Biochemist: A lone tryptophan sits among the nonpolar residues and arginines of this site, on an endonuclease domain-containing protein from Microbacteriaceae.

The target sequence is: MSVRGRAPRLAGIHGHQIADSLARVVTHPEHGLRVADPATTWAMLGGMLRHPYDLVAAGDAIVRTPRIPGPTPRIERDAWGTVAELDVALRAGRRRGAAALRDALRRIRAGSASRMETWVRLIIVDAGLPEPVIDHDVFDGRGRFVGCVDLAYPHLRIAIEYEGDQHRTDPRQWQRDIEKHEALADLGWRVIRVSRDHVFSDPESISRRVRAAIAAQR

The starting minibinder, with three helices, is: MTKEELRKEIAKELKSQMIAIVYALFGDEGPSPDPNEELKEILEELESDEFDKEILEEVEELMENQ

The two are predicted to dock like this:
Amino acid sequence: MSVRGRAPRLAGIHGHQIADSLARVVTHPEHGLRVADPATTWAMLGGMLRHPYDLVAAGDAIVRTPRIPGPTPRIERDAWGTVAELDVALRAGRRRGAAALRDALRRIRAGSASRMETWVRLIIVDAGLPEPVIDHDVFDGRGRFVGCVDLAYPHLRIAIEYEGDQHRTDPRQWQRDIEKHEALADLGWRVIRVSRDHVFSDPESISRRVRAAIAAQR
Amino acid sequence: MTKEELRKEIAKELKSQMIAIVYALFGDEGPSPDPNEELKEILEELESDEFDKEILEEVEELMENQ
Repeated sequence: MSVRGRAPRLAGIHGHQIADSLARVVTHPEHGLRVADPATTWAMLGGMLRHPYDLVAAGDAIVRTPRIPGPTPRIERDAWGTVAELDVALRAGRRRGAAALRDALRRIRAGSASRMETWVRLIIVDAGLPEPVIDHDVFDGRGRFVGCVDLAYPHLRIAIEYEGDQHRTDPRQWQRDIEKHEALADLGWRVIRVSRDHVFSDPESISRRVRAAIAAQR
Repeated sequence: MTKEELRKEIAKELKSQMIAIVYALFGDEGPSPDPNEELKEILEELESDEFDKEILEEVEELMENQ
């Protein structure tokens, strides 16, 4: 599981406040129908988010069930919504950006832990490569948990890992990443590490490296 | 609570949730080399008078199409 740091870029933003707000559902007192919920909110963002990948990332965040991976994985909380609820909200009225919302809906997947993991997945798929498995747990030959990877082709033993800034600035996380990747390599996994600069400034390097890894592992 | 008061409460909650999603997407990292700029622009739009009208129209349609 990816652990996101709470290094605020804007004062006063806290993860508990975000989660509490997105868990709320407001129903109409006369008909009992939901009128304020995360799915309706997603549908209203169709005209605001500039990049179509961000409509997918917002949907991924809503449908994700955060979990603690491991030999006995645990659910941290229920998802804020479902793909079916997103579809209902998209269809419920006039939508600014309705075509973009429709396209995004087909690409929303459970399991992505962050915006950047969504972007990496979409870059790979839009380069014509097979859709990777999301949030994949790796076990060794004795059934011991080795680690969870963001994106994988398990049949080829290829992992794609997004490396955020906190991975580079936290020495304990850096050490854990080294140990995880060494254990994966011992099991024959190829790990492709992707940075923020790759995603925004050189996305073709991501698809080129994944394509090369697929070709080499066949 | 009047119908207008209910509409304003629903609109307030929708706006709050939209802000929460935007912070969840952009709060740690941005979609561009200057993530604070896009976050700021979206938050400014969410706080605009034009958006207040838009969200109230959405709420009116949701309440009347039921």

How should I read the comparisons?

Structural biologist: Every structure and binding outcome is computed from a model, not measured. Each candidate is built on, and compared with, the best design so far. Replacements are in the binder, and the residues they touch are the target's.

Biochemist: What does Gln17Lys/Glu45Gly do?

Structural biologist: Gln17, in helix 1, hydrogen-bonds to target Thr41 and the backbone of Ser21, Arg24 and Asp37. Glu45, in helix 2, rests against Met48. Predicted affinity decreases. Lysine loses the Thr41 and Asp37 bonds, perhaps because it cannot both donate and accept like an amide, and glycine only grazes Met48.

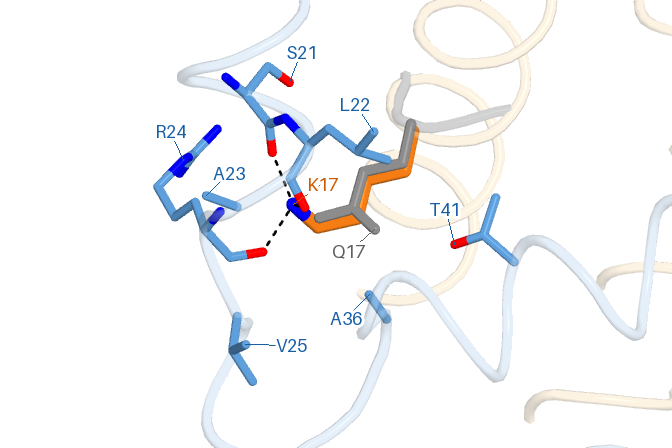
Gln17Lys near target Ser21, Arg24 and Thr41, with the old side chain gray, the new one orange and the target blue. The close-ups each come from a single predicted structure, whose polar contacts are dashed; only those that persist from model to model count as bonds in the text.

Biochemist: And Leu6Pro/Gln66Glu, near the ends?

Structural biologist: Leu6 touches target Pro29, and Gln66 touches His31 and Leu33. Predicted affinity is about unchanged. Both positions lose their contacts, suggesting that these contribute little.

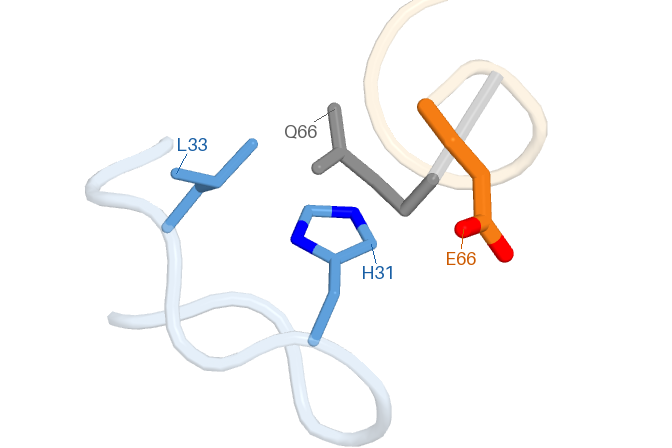
Gln66Glu beside target His31 and Leu33.

Biochemist: What about Ile10Val/Leu25Lys/Leu46Arg?

Structural biologist: Ile10 meets target Val35, Leu46 meets Met48, and Leu25, late in helix 1, lies against Ala57, Ala58 and Arg115. This is a far poorer predicted binder, with no reliable placement on the target. Putting charges into two nonpolar contacts is a plausible cause.

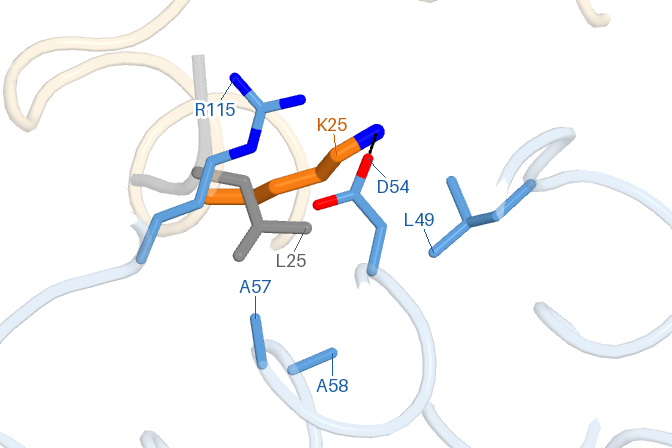
Leu25Lys with target Ala57, Ala58 and Arg115.

Biochemist: How does Ser16Lys/Leu25Asp/Gly30Asp fare?

Structural biologist: Ser16 brushes target Ser21 and Arg24, Leu25 occupies that same patch, and Gly30, in the loop, has no lasting partner. Predicted affinity decreases sharply, and the binding position becomes uncertain. Leu25 may tolerate neither charge, though neither candidate changes it alone.

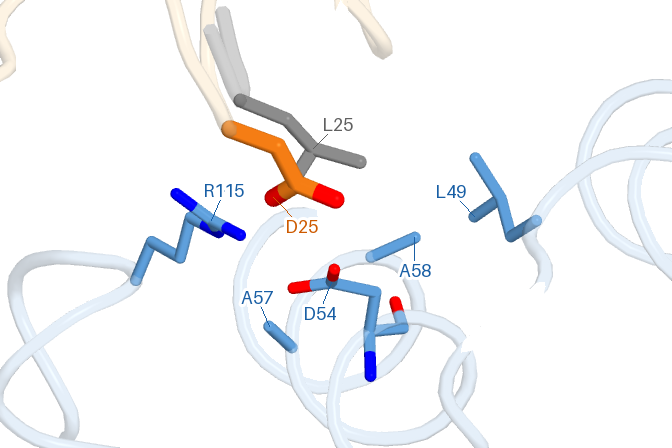
Leu25Asp with target Asp54, Ala58 and Arg115.

Biochemist: Take Leu6Tyr/Leu43Ile/Glu61Gly.

Structural biologist: Leu6 touches target Pro29, Leu43 has no steady partner, and Glu61, in helix 3, pairs with Arg94. The candidate is a comparable predicted binder. Tyrosine keeps the Pro29 contact, while the salt bridge disappears and so seems dispensable.

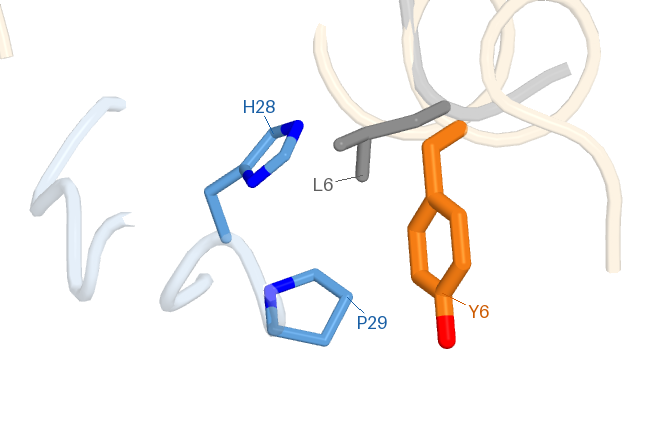
Leu6Tyr beside target His28 and Pro29.

Biochemist: What happens with Lys12Glu/Leu62Gln?

Structural biologist: Lys12 makes no regular contact, and Leu62, in helix 3, skims target Val35 and Thr40. Predicted affinity increases, making this the best design so far. The binder shifts, bringing its Leu25 against target Leu49, Glu38 against Arg50 and Phe51 against Met44. Gln62 only grazes Thr40 and Glu12 has no partner, so their own contacts don't explain the gain.

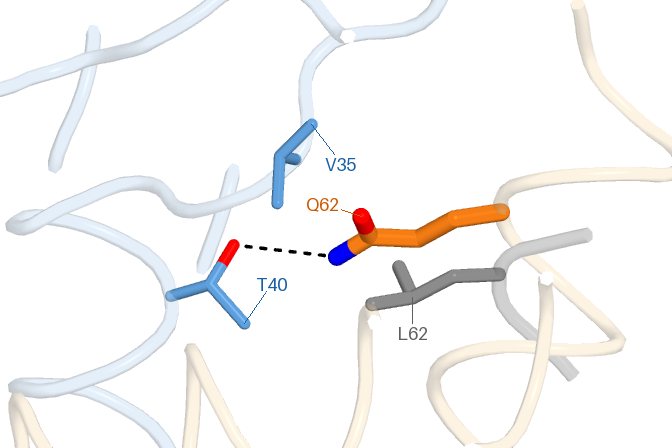
Leu62Gln near target Val35 and Thr40.

Biochemist: And Ala20Gly/Asp28Ser/Leu46Lys?

Structural biologist: Ala20 sits against target Leu22, Asp28 now lacks a steady partner, and Leu46 meets Met48. The result is a much poorer predicted binder that finds no dependable position. Glycine may loosen helix 1, and a charge again replaces the nonpolar Leu46.

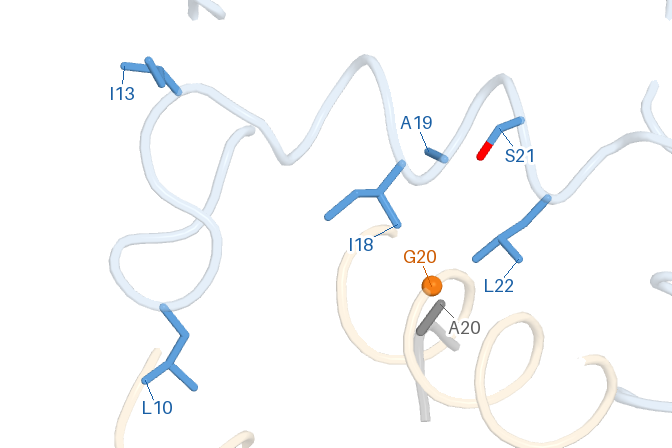
Ala20Gly near target Ile18 and Leu22.

Biochemist: What of Glu13Lys/Met18Lys?

Structural biologist: In helix 1, Glu13 touches target Ala36, while Met18 nestles among Thr41, Met44, Leu45 and Met48. Predicted affinity decreases steeply, leaving no trustworthy arrangement. Burying lysine in that greasy patch is probably costly, and Lys13 could be repelled by target Arg24.

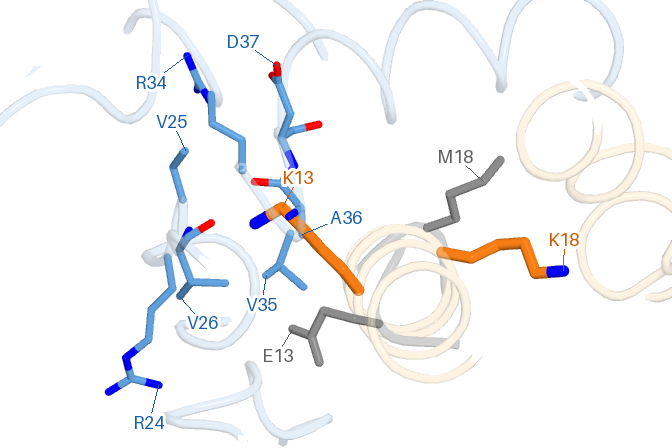
Glu13Lys/Met18Lys laid onto the earlier design's position, with target Arg24, Val26 and Ala36.

Biochemist: Suppose the loop gets Glu29Trp/Pro31Val/Ser32Ile.

Structural biologist: Glu29 hydrogen-bonds to target Tyr162, Pro31 grazes Arg115 and Phe200, and Ser32 grazes Arg196 and Phe200. That gives a poorer predicted binder. The binder moves, Trp29 lands on target Arg6, and Leu25 loses Arg115. Val31 and Ile32 find no partners, so the added nonpolar surface apparently goes unused.

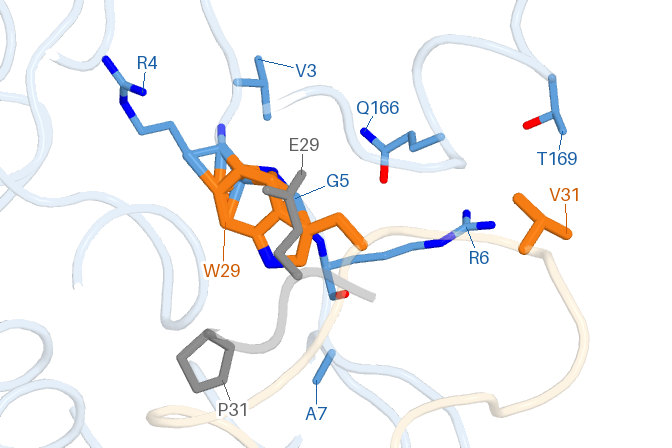
Glu29Trp/Pro31Val near target Arg4 and Arg6, with the old binder laid onto the new position.

Biochemist: How about Met1Gln/Gly30Leu/Ser32Gln?

Structural biologist: Met1 has no partner, Gly30 makes a backbone hydrogen bond to target Arg196, and Ser32 brushes Arg196 and Phe200. Here predicted affinity decreases. None of the new residues holds a contact, and the loop may need glycine's flexibility to reach Arg196.

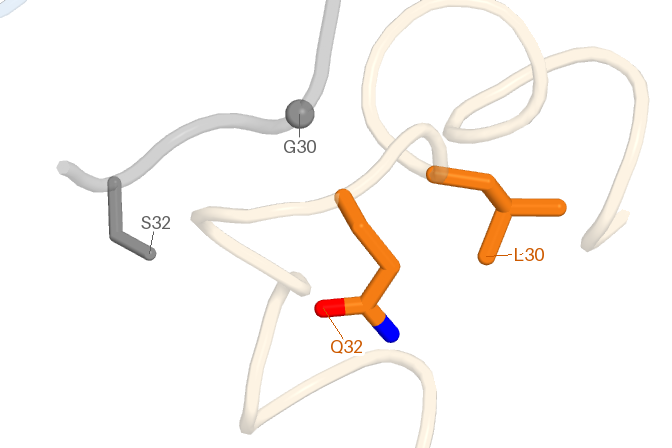
Gly30Leu/Ser32Gln, with the old binder laid onto the new position and no target residue close enough to draw.

Biochemist: What comes of Ile21Leu/Lys40Gln/Glu61Arg?

Structural biologist: Ile21, in helix 1, touches target Leu22 and Leu45, Lys40 has no partner, and Glu61 skims Ala92 and Gly93. This is a better predicted binder and becomes the best design so far. Leu21 reaches target Trp42, that lone tryptophan, along with Leu45, Ala58 and Ile62. Branching farther from the backbone probably lets it fill this pocket more fully. Arg61 also bonds to the Ala92 backbone, despite nearby Arg95, so the credit may be shared. Gln40 makes no steady contact.

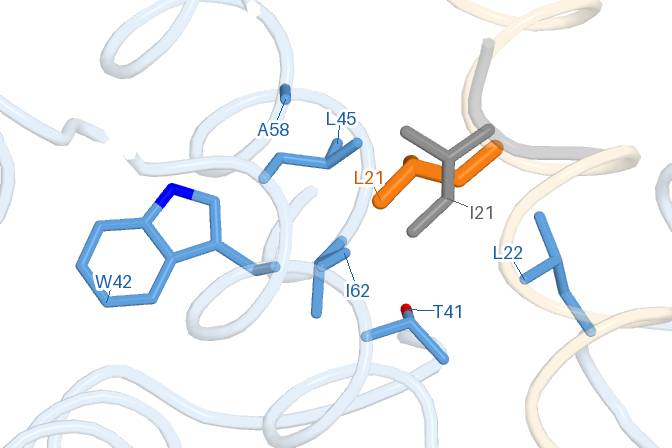
Ile21Leu among target Trp42, Leu45, Ala58 and Ile62.

Biochemist: And Leu6Asn/Glu29Tyr/Asp52Tyr?

Structural biologist: Leu6 touches target His28 and Pro29, Glu29 now touches Met116, and Asp52, in helix 3, bonds to the Val3 backbone. Predicted affinity decreases. The binder shifts, with Tyr29 on target Ile13 and Ile18, Asn6 just brushing His31, and Tyr52 unpartnered. Losing the hold on Val3 may contribute, as may another aromatic residue drawing the loop away.

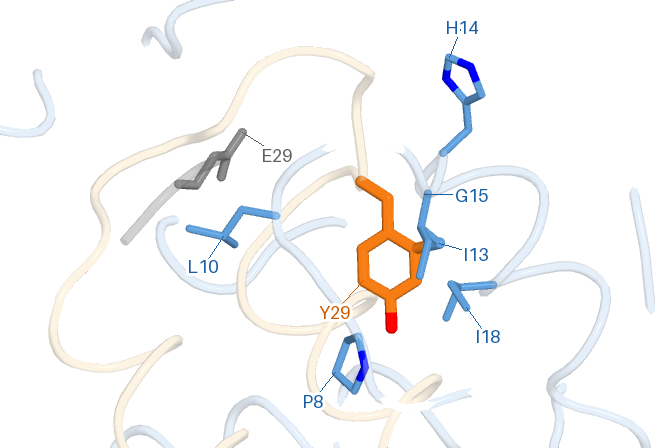
Glu29Tyr near target Ile13 and Ile18, with the old binder laid onto the new position.

Biochemist: What does Ser16His/Ile19Gln/Ile42Leu change?

Structural biologist: Ser16 grazes target Gly5, Arg6 and Ser21, Ile19 lies on Gly5 and Ala7, and Ile42 meets Met48. A poorer predicted binder results. Leu42 adds target Leu49, but His16 only skims Ser21 and Arg24, Gln19 loses its partners, and binder Ala11 and Lys15 release Val3. A looser grip on the target's N-terminal stretch is a likely reason.

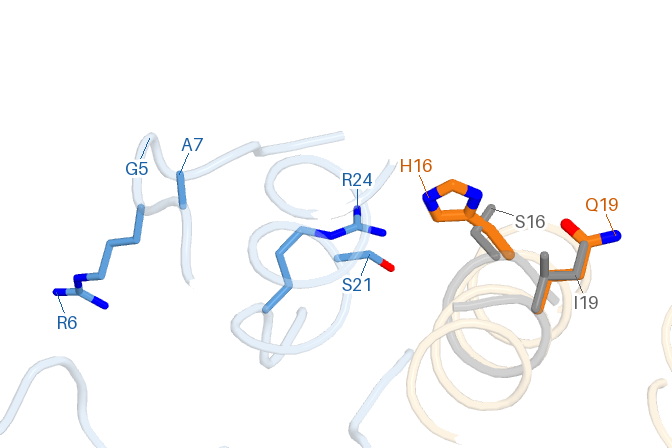
Ser16His/Ile19Gln near target Gly5, Arg6 and Ala7.

Biochemist: Consider Glu13Val/Leu14Ala/Gln17Lys.

Structural biologist: Glu13 now forms a salt bridge with target Arg24 and touches Val26 and Ala36. Leu14 covers Ala36, Thr40 and Met44, while Gln17 bonds to the Arg24 backbone and touches Asp37. Predicted affinity decreases greatly. The binder shifts, and although Lys17 still makes backbone bonds, Val13 keeps only Val26 and Ala14 reaches neither Thr40 nor Met44. Losing a charge pair and nonpolar bulk together probably undermines helix 1's fit.

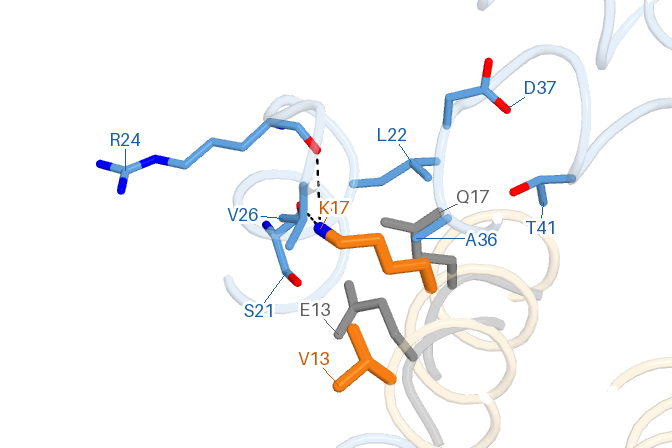
Gln17Lys/Glu13Val near target Arg24, Val26 and Ala36.

Biochemist: Where does Glu13Ala/Leu21Val/Glu45Gly land?

Structural biologist: Glu13 pairs with target Arg24, Leu21 fills the Trp42 pocket, and Glu45 touches Met48 and pairs with Arg96. The candidate is a far poorer predicted binder. Both salt bridges vanish, and Val21 retains only Leu45. Valine seems too short for the pocket, though any of these losses could matter.

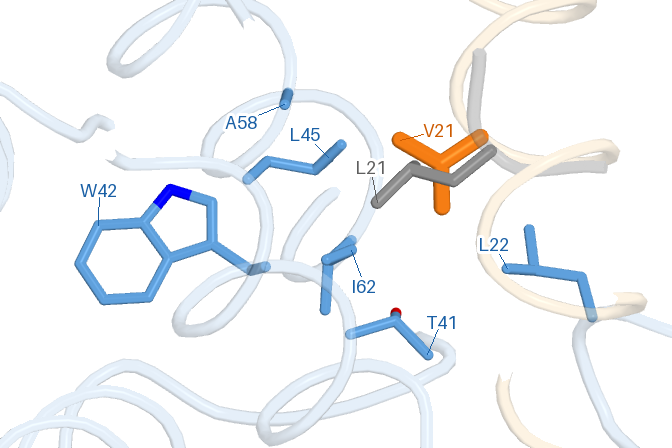
Leu21Val with target Trp42, Leu45 and Ile62.

Biochemist: And Glu29Asp/Ser32Asp/Pro35Ala?

Structural biologist: Glu29 rests on target Met116, while Ser32 and Pro35 skim Arg196. Predicted affinity increases, and these replacements are kept. Asp29 forms salt bridges with target Arg115 and Arg196, plus a backbone hydrogen bond to Arg196. The shorter side chain appears to place its charge well between them. Asp32 and Ala35 have no steady partners, but could help by reshaping the loop.

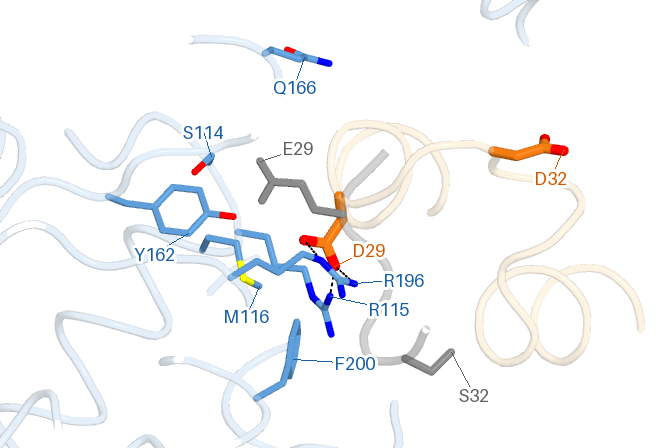
Glu29Asp/Ser32Asp near target Arg115, Met116 and Arg196.

Biochemist: Which design comes out best overall?

Structural biologist: That one, a far better predicted binder than the start, with a confidently modelled interface. It carries Lys12Glu/Ile21Leu/Glu29Asp/Ser32Asp/Pro35Ala/Lys40Gln/Glu61Arg/Leu62Gln.

Its sequence is: MTKEELRKEIAEELKSQMIALVYALFGDDGPDPDANEELQEILEELESDEFDKEILEEVERQMENQ

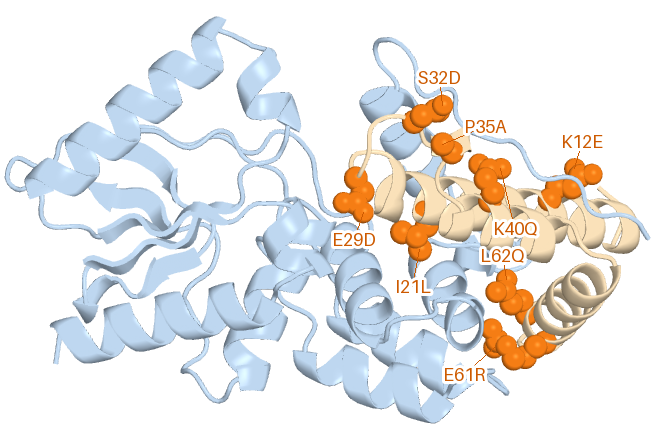
The final complex, with the target pale blue, the binder pale orange and side chains that differ from the start as orange spheres.

Biochemist: So what does this target want from a binder?

Structural biologist: Since the replacements come in groups, single-position lessons are inferences. The predictions favor a nonpolar face on helix 1: Leu14 against target Ala36 and Thr40, Met18 against Met44 and Leu45, Leu21 in the Trp42 pocket, and Leu25 against Leu49, Ala57 and Ala58. Binder Leu46 adds a nonpolar contact with target Met48, while Ile19 and Asp52 hold the target's N-terminal stretch.

Around that core, they favor the Gln17 amide for hydrogen bonding, and acids facing target arginines: Glu13 for Arg24, Glu45 for Arg96, and Asp29 for Arg115 and Arg196. Binder positions 6 and 66 look more forgiving. The predictions disfavor charges at binder positions 18, 25 and 46, lysine at 17, smaller side chains at 14, 20 and 21, loss of the acid at 13, and bulky nonpolar residues at 29 and 30.